Biochemist: What is the starting design, and how does it sit on its target?

The target is bacterial fluorescence recovery protein: MQHSTWTEAEKKIARRVFNAALQRELVQVMAEFKRRAAGASDPDDMWSVQEYLAETRRQIDTKYDFRYSQLLIVFGRLLRENSIEEGDLSGLSDEKLRYVRSVASL

The binder is a 118-residue nanobody: EVQLVESGGGLVQPGGSLTLSCAASGFTFSTSVKAWYRQAPGKKRELVAAIKFLQTAKYMDSVKGRFTISRDNAKNSVYLQMNSLRAEDTAVYYCARYDPEDDYDLSWGQGTLVTVSS

The two are predicted to dock like this:
């Protein structure tokens, strides 16, 4: 498939953007965990925090799929969510950028 | 190129325990799914356990409650703790990861033999 062919330069860009987005999301989860933990006033609040972390872990493990066949879909979702900007993907081919934009518009 | 090197196999009595380790060499980001497979003589290679980047794990039914997969992302390593071993667990155990280049291919190590025998 045309968009499944990645140059070495494109692979480096993809790895950098993917990892940075993942790390930023984990920082946000840590901050939310800290807010919830600080607000806990009874034992049931502990189980609510645990449930939040379990669901969030599952969602992140599902969303961040680093296979080159899936990356344009992943980046399209991240762009739609404003987790990355299109300029972050500068250096990918125009065909790949067009695909990412189309996924983001869904 | 990523190379996967398994270790920790050996001979153990039924009911015993072993810990298998798999280290990746070469440069790679470790967000890929990692897995342990096993192959007994004359049988097809079968999935034993798989683990995602943030530790979401799956197990084949026959090992649930006895085996635990874990990963250390900083060391680019994956582990299989095997407890309450049985003769039917005898197999060569392979560490695997999805190849980011091909959805249907896995990268494999050379395997480590586990023999469960009296």
């Amino acid at each position: 498939m045309q968009h499944s062919t990645w140059t070495e330069a494109e692979k480096k860009i993809a790895r950098r953007v993917f990892n940075a987005a993942l790390q930023r999301e984990l920082v946000q989860v840590m901050a939310e965990f800290k807010r919830r933990a600080a607000g806990a006033s009874d034992p049931d609040d502990m189980w609510s925090v645990q449930e939040y972390l379990a669901e969030t872990r599952r969602q992140i493990d599902t969303k961040y799929d680093f296979r080159y066949s899936q990356l344009l879909i992943v980046f399209g979702r991240l762009l739609r969510e404003n987790s990355i900007e299109e300029g972050d993907l500068s250096g990918l081919s125009d065909e790949k950028l067009r695909y990412v934009r189309s996924v983001a518009s869904l | 190129e990523v190379q996967l090197v398994e270790s920790g196999g050996g001979l153990v009595q039924p009911g015993g325990s072993l810990t298998l380790s798999c280290a990746a060499s070469g440069f790679t980001f470790s967000t890929s799914v990692k897995a342990w497979y096993r192959q007994a003589p004359g049988k097809k290679r079968e999935l034993v356990a798989a683990i995602k980047f943030l530790q979401t794990a799956k197990y084949m039914d026959s090992v649930k409650g006895r085996f635990t997969i874990s990963r250390d992302n900083a060391k680019n390593s994956v582990y299989l703790q095997m407890n309450s071993l049985r003769a039917e667990d005898t197999a060569v155990y392979y560490c695997a990861r999805y190849d980011p280049e091909d959805d249907y291919d896995l990268s494999w190590g050379q395997g480590t033999l586990v023999t469960v025998s009296s």

Structural biologist: All structures and binding effects here come from computation, not measurement. Numbering runs sequentially along each chain. In CDR1, binder F29 rests against target R15 and N19, and binder T31 against target F18. CDR2 gathers around target D61, while CDR3 meets target K11 and the stretch from R67 to S69. Each candidate mutates the template, meaning the best binder so far.

Biochemist: Does the binder attach better after Y to R at position 98?

Structural biologist: Yes, it is predicted to attach better. The tyrosine in CDR3 has no steady contact, whereas arginine forms a salt bridge with target D65 and lies against target R67. Binder P100 also gains contact with target F66. These gains apparently outweigh placing two positive charges close together, and R98 joins the template.

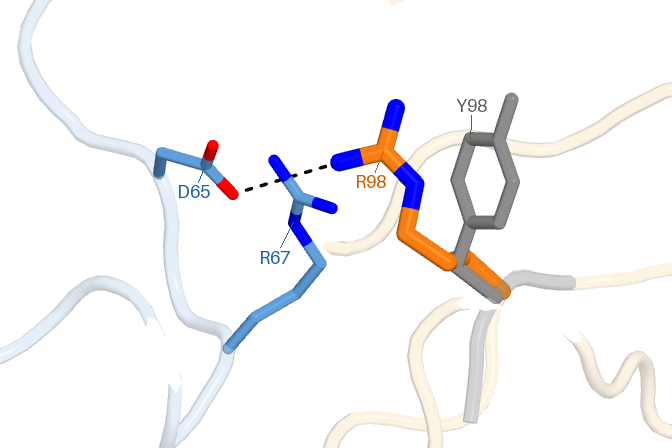
Y to R at position 98 near target D65 and R67, with the old side chain gray, the new orange and target residues blue. Only one of the repeated predictions is pictured each time, with dashes for its possible hydrogen bonds; the description keeps to bonds found in a majority of the models.

Biochemist: Is binding diminished by K to I at position 52?

Structural biologist: Yes, predicted binding is greatly diminished. This CDR2 lysine rests against target D61, where its positive charge may suit the acid. With isoleucine, the binder cannot be placed reliably, so there are no new contacts to interpret.

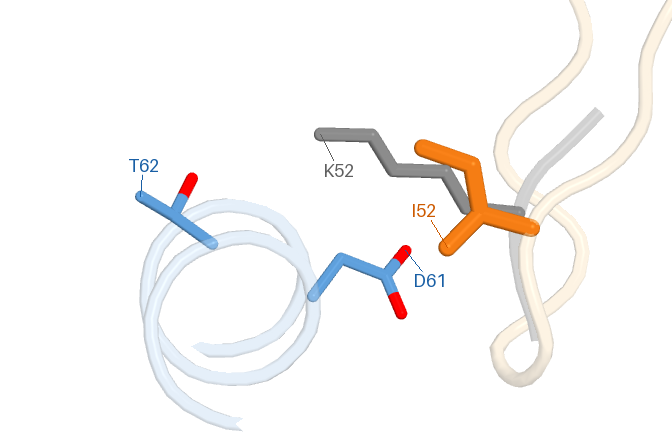
K to I at position 52, with target D61 and T62.

Biochemist: How would a candidate fare with F to L at position 53 and Q to G at position 55?

Structural biologist: Likely better than the template. In CDR2, residue 53 moves from target L22 to F18, and both new residues make backbone hydrogen bonds to target D61, which the glutamine only grazes. Glycine's flexibility may help the loop turn, but this comparison cannot divide the credit. Both mutations carry forward.

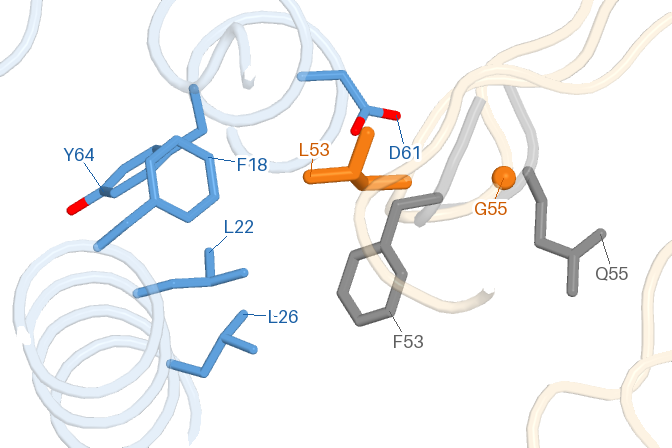
F to L at position 53 and Q to G at position 55, with target F18, L22 and D61.

Biochemist: Does T to A at position 56 improve attachment?

Structural biologist: No, it is predicted to attach less well. Threonine hydrogen-bonds to target D61 through both backbone and side chain. Alanine, lacking the hydroxyl, touches target R57 instead, and binder G55 also loses its bond to that aspartate. The threonine seems to support its neighbour's grip.

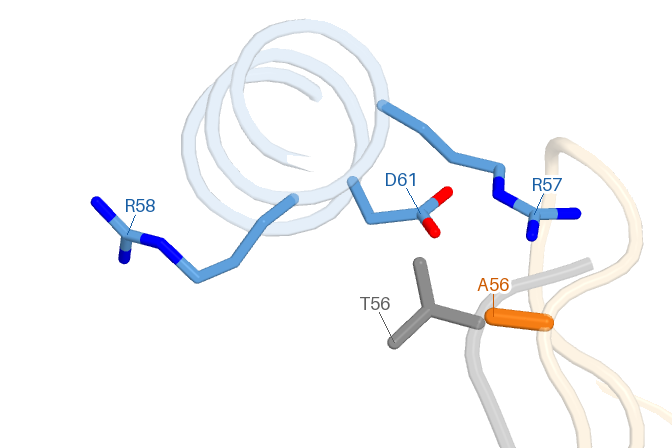
T to A at position 56, with target R57, R58 and D61.

Biochemist: Is binding reduced with G to S at position 55 and R to N at position 98?

Structural biologist: Yes, modelled binding falls sharply. Serine loses the backbone bond to target D61, and the shorter asparagine leaves target R67. Binder T31 and P100 also let go of target F18 and Y68, respectively. Either mutation, or both, could be responsible.

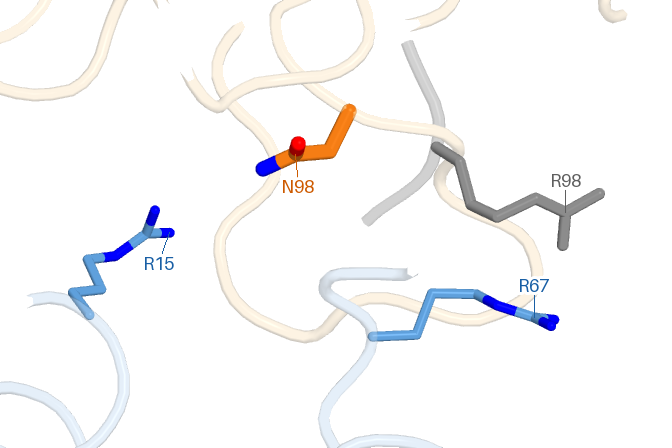
R to N at position 98, with target R15 and R67.

Biochemist: Were the binder to carry L to R at position 53, how would it fare?

Structural biologist: Likely worse than the template. The backbone bond to target D61 survives, but the side chain trades target F18 for L22, and binder T31 loses that ring too. A charged group probably suits this hydrophobic patch less than leucine does.

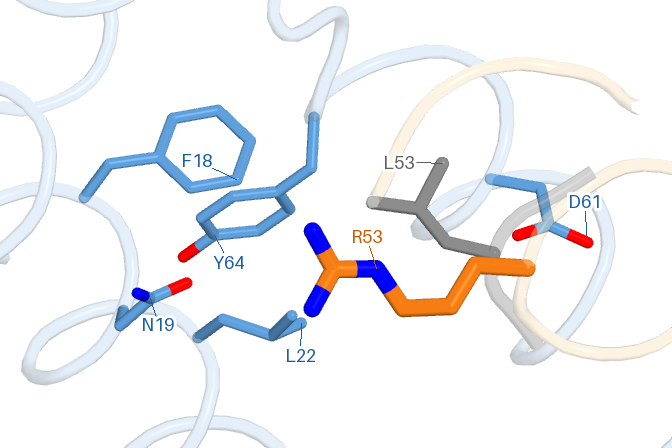
L to R at position 53, with target F18, L22 and D61.

Biochemist: Does it attach better after R to W at position 98?

Structural biologist: No, it is predicted to attach far less well. Tryptophan still lies against target R67, but binder D103 loses its salt bridge there and its hydrogen bond to target S69. The bulky ring may disturb CDR3, and new hydrogen bonds from binder L54 and D102 seem not to compensate.

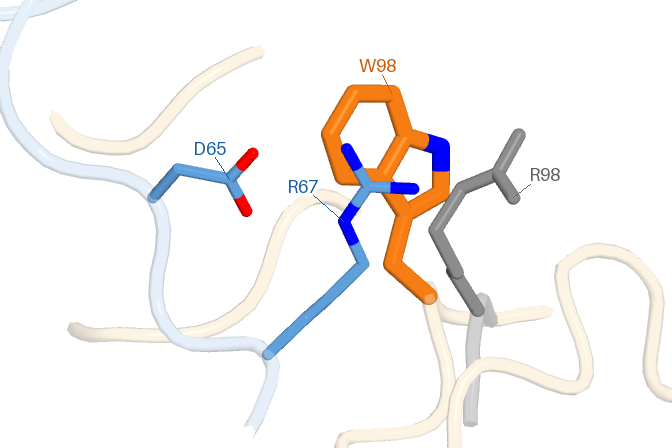
R to W at position 98, with target D65 and R67.

Biochemist: Is binding diminished by P to M at position 100?

Structural biologist: Yes, in the prediction. This CDR3 proline nestles against target F66 and Y68, with a backbone-to-backbone hydrogen bond to the latter. Methionine holds no steady contact, and the binder shifts: its D99 pairs with target R15, while its E101 separates from target K11.

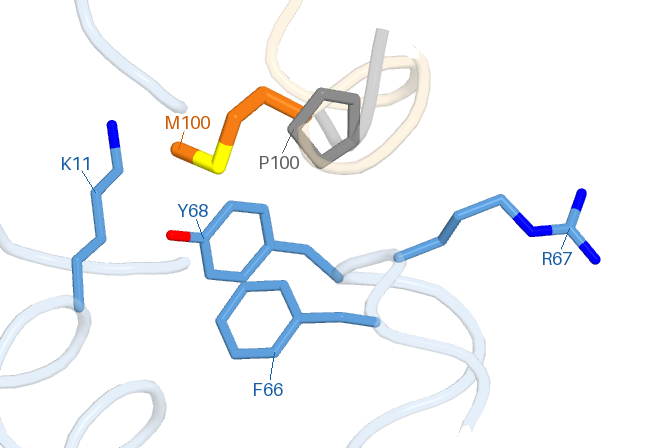
P to M at position 100, with target K11, F66 and Y68.

Biochemist: How would K to H at position 52 fare together with P to R at position 100?

Structural biologist: Likely far worse than the template. Histidine still touches target D61, but arginine gives up the proline's contacts and only brushes target R67. The binder shifts, and its E101 and D103 lose their salt bridges. The two mutations' effects cannot be separated here.

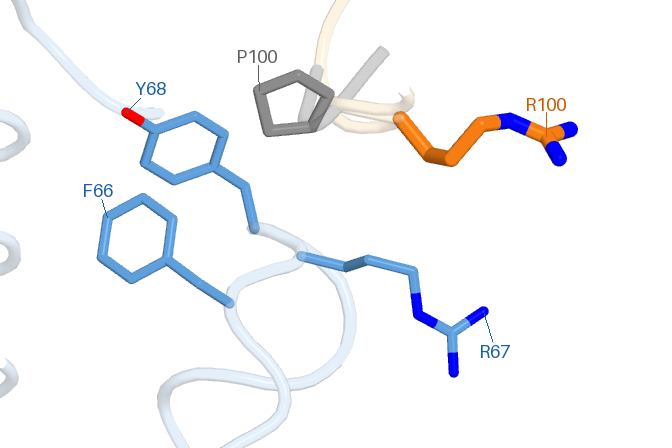
P to R at position 100, with target F66, R67 and Y68.

Biochemist: Is attachment better with P to N at position 100 and E to L at position 101?

Structural biologist: No, it is expected to be weaker. Asparagine touches target Y68 but lacks the backbone bond and the contact with target F66. Uncharged leucine cannot replace the salt bridge to target K11 and finds no steady partner. The binder shifts, also losing the polar bonds of its D103.

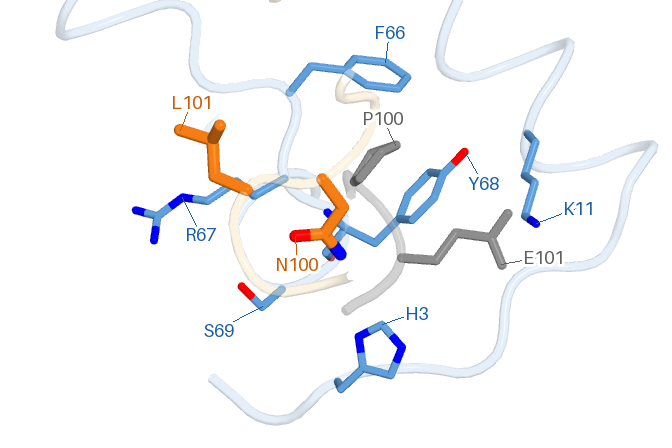
P to N at position 100 and E to L at position 101, with target K11, F66 and Y68.

Biochemist: Does P to D at position 100 diminish binding?

Structural biologist: Yes, the computed loss is large. Of the proline's contacts, aspartate keeps only the packing against target Y68. The backbone bond passes to binder D99, and binder E101 loses target K11 and Y68. Proline's rigid ring may be what keeps this loop aligned.

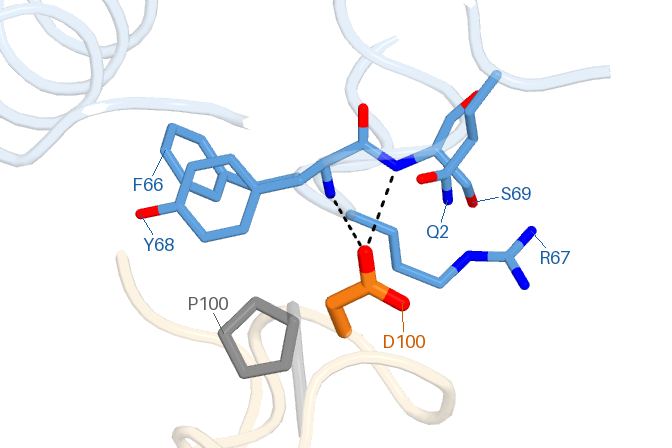
P to D at position 100, with target F66, R67 and Y68.

Biochemist: How would the binder fare with K to N at position 52?

Structural biologist: Likely far worse than the template. Asparagine replaces lysine's packing with a hydrogen bond to target D61, yet binder L53, L54 and G55 all lose their backbone bonds to that residue. The new bond appears to come at the expense of the surrounding network.

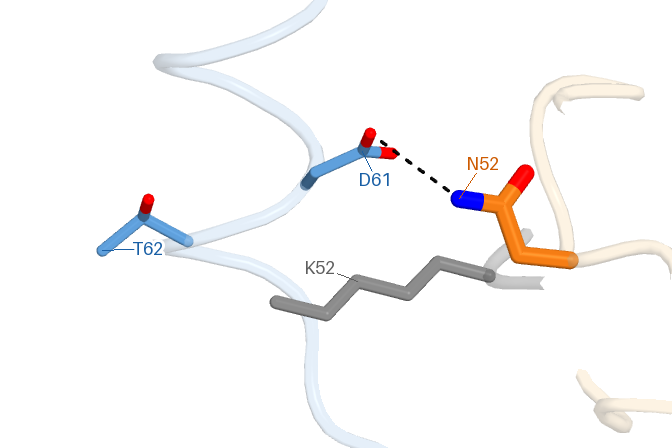
K to N at position 52, with target D61 and T62.

Biochemist: Does it attach better after T to L at position 31?

Structural biologist: Yes, predicted attachment improves. Both side chains reach from CDR1 to target F18 and F66, so the partners alone don't explain the gain. The larger, more hydrophobic leucine plausibly covers those aromatic rings better. L31 enters the template.

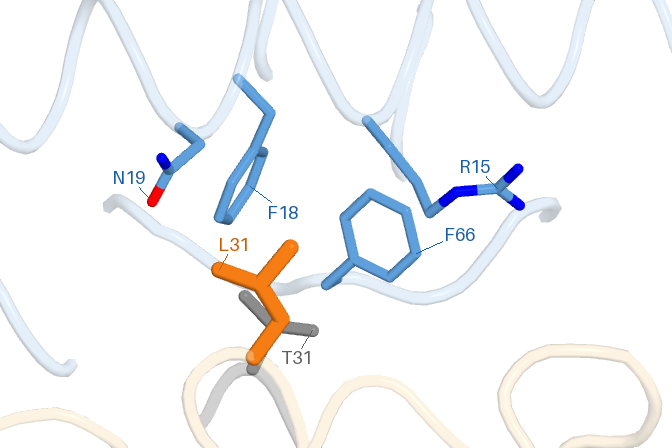
T to L at position 31, with target F18 and F66.

Biochemist: Is binding diminished with K to G at position 52?

Structural biologist: Yes, it is predicted to weaken. Without a side chain, glycine hardly reaches target D61. Losing lysine's packing, and perhaps its charge, could account for that.

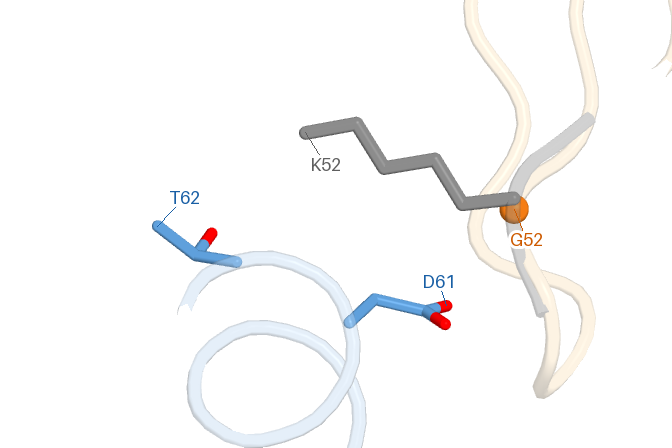
K to G at position 52, with target D61 and T62.

Biochemist: How would L to F at position 53 fare, restoring the starting residue?

Structural biologist: Likely worse than the template. Phenylalanine settles on target L22 instead of F18 and loses the backbone bond to target D61. Because binder G55 stays in place, this suggests that leucine contributes in its own right.

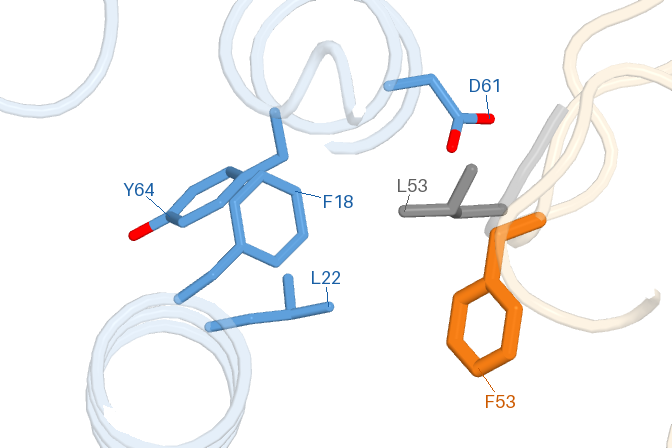
L to F at position 53, with target F18, L22 and D61.

Biochemist: Does attachment improve with L to F at position 31 and K to G at position 52?

Structural biologist: No, modelled attachment is weaker. Phenylalanine keeps target F18 and F66 and adds N19, while glycine again scarcely meets target D61. The glycine mutation is unfavorable alone, so the ring's own effect remains uncertain.

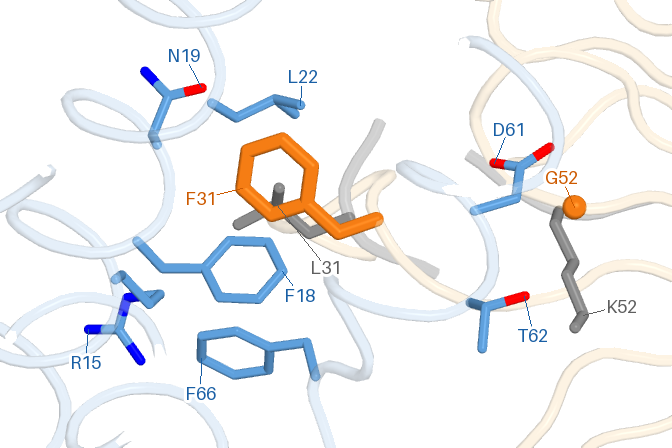
L to F at position 31 and K to G at position 52, with target F18, N19, D61 and F66.

Biochemist: Is binding reduced by L to V at position 31?

Structural biologist: Yes, according to the prediction. Valine touches the same target residues, F18 and F66, so no lost partner explains it. Like threonine, it is short and branches near the backbone, and may fill the space less well.

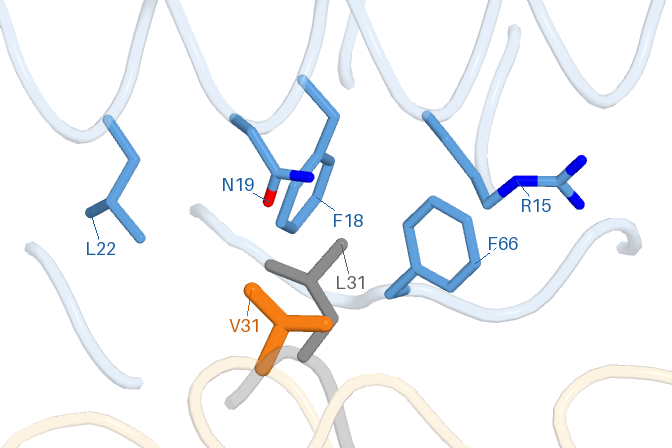
L to V at position 31, with target F18 and F66.

Biochemist: Were the binder to carry P to T at position 100, how would it compare?

Structural biologist: Likely far worse than the template. Threonine stays against target Y68 but loses the backbone bond and target F66. Binder L31 also leaves target F66, and binder R98 leaves target D65 and R67, suggesting that proline organizes contacts well beyond its own.

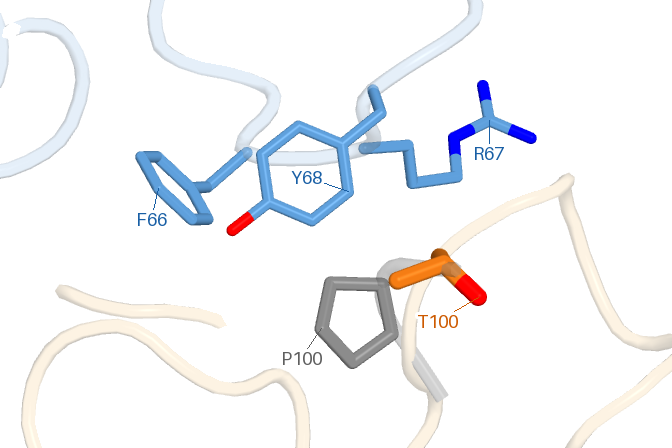
P to T at position 100, with target F66, R67 and Y68.

Biochemist: Does the binder attach better after D to Q at position 103?

Structural biologist: No, it is predicted to attach less well. This CDR3 aspartate makes a salt bridge with target R67 and a hydrogen bond to target S69. Neutral glutamine still rests against the arginine but makes neither bond, so the charge probably matters.

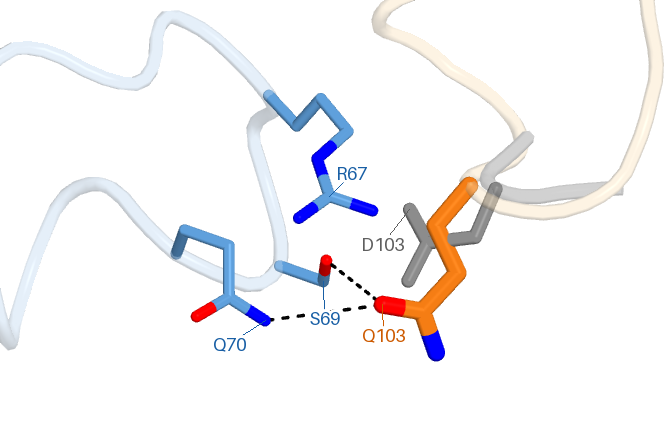
D to Q at position 103, with target R67, S69 and Q70.

Biochemist: Which candidate is best overall?

Structural biologist: The one combining T to L at position 31, F to L at position 53, Q to G at position 55 and Y to R at position 98. It is predicted to bind far better than the start, with moderate confidence in the modelled interface.

Its sequence is: EVQLVESGGGLVQPGGSLTLSCAASGFTFSLSVKAWYRQAPGKKRELVAAIKLLGTAKYMDSVKGRFTISRDNAKNSVYLQMNSLRAEDTAVYYCARRDPEDDYDLSWGQGTLVTVSS

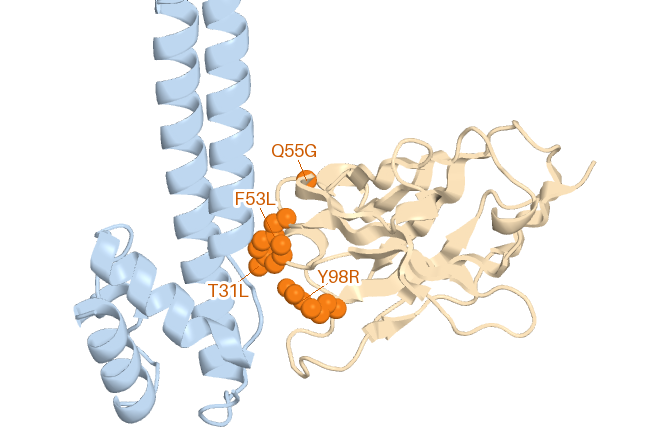
The final complex, with the target pale blue, the binder pale orange and side chains that differ from the start as orange spheres.

Biochemist: So what does this target want from a binder?

Structural biologist: The predictions favor leucine at binder positions 31 and 53, both against target F18, with the former also reaching target F66. Around target D61, they favor a CDR2 with lysine at 52, backbone hydrogen bonds from 53 through 56, and threonine's hydroxyl at 56. Glycine at 55 fits that network, though its effect is never isolated.

In CDR3, they favor proline at 100 against target F66 and Y68, flanked by complementary charges: binder R98 for target D65, and binder D103 for target R67. Binder E101 pairs with target K11, but is never changed alone.

They argue against short, branched residues at binder position 31, arginine or phenylalanine at 53, aromatic rings at 98, and removing the hydroxyl at 56 or the charge at 103. Every candidate that replaces binder K52 or P100 is predicted to bind less well, even when new contacts appear.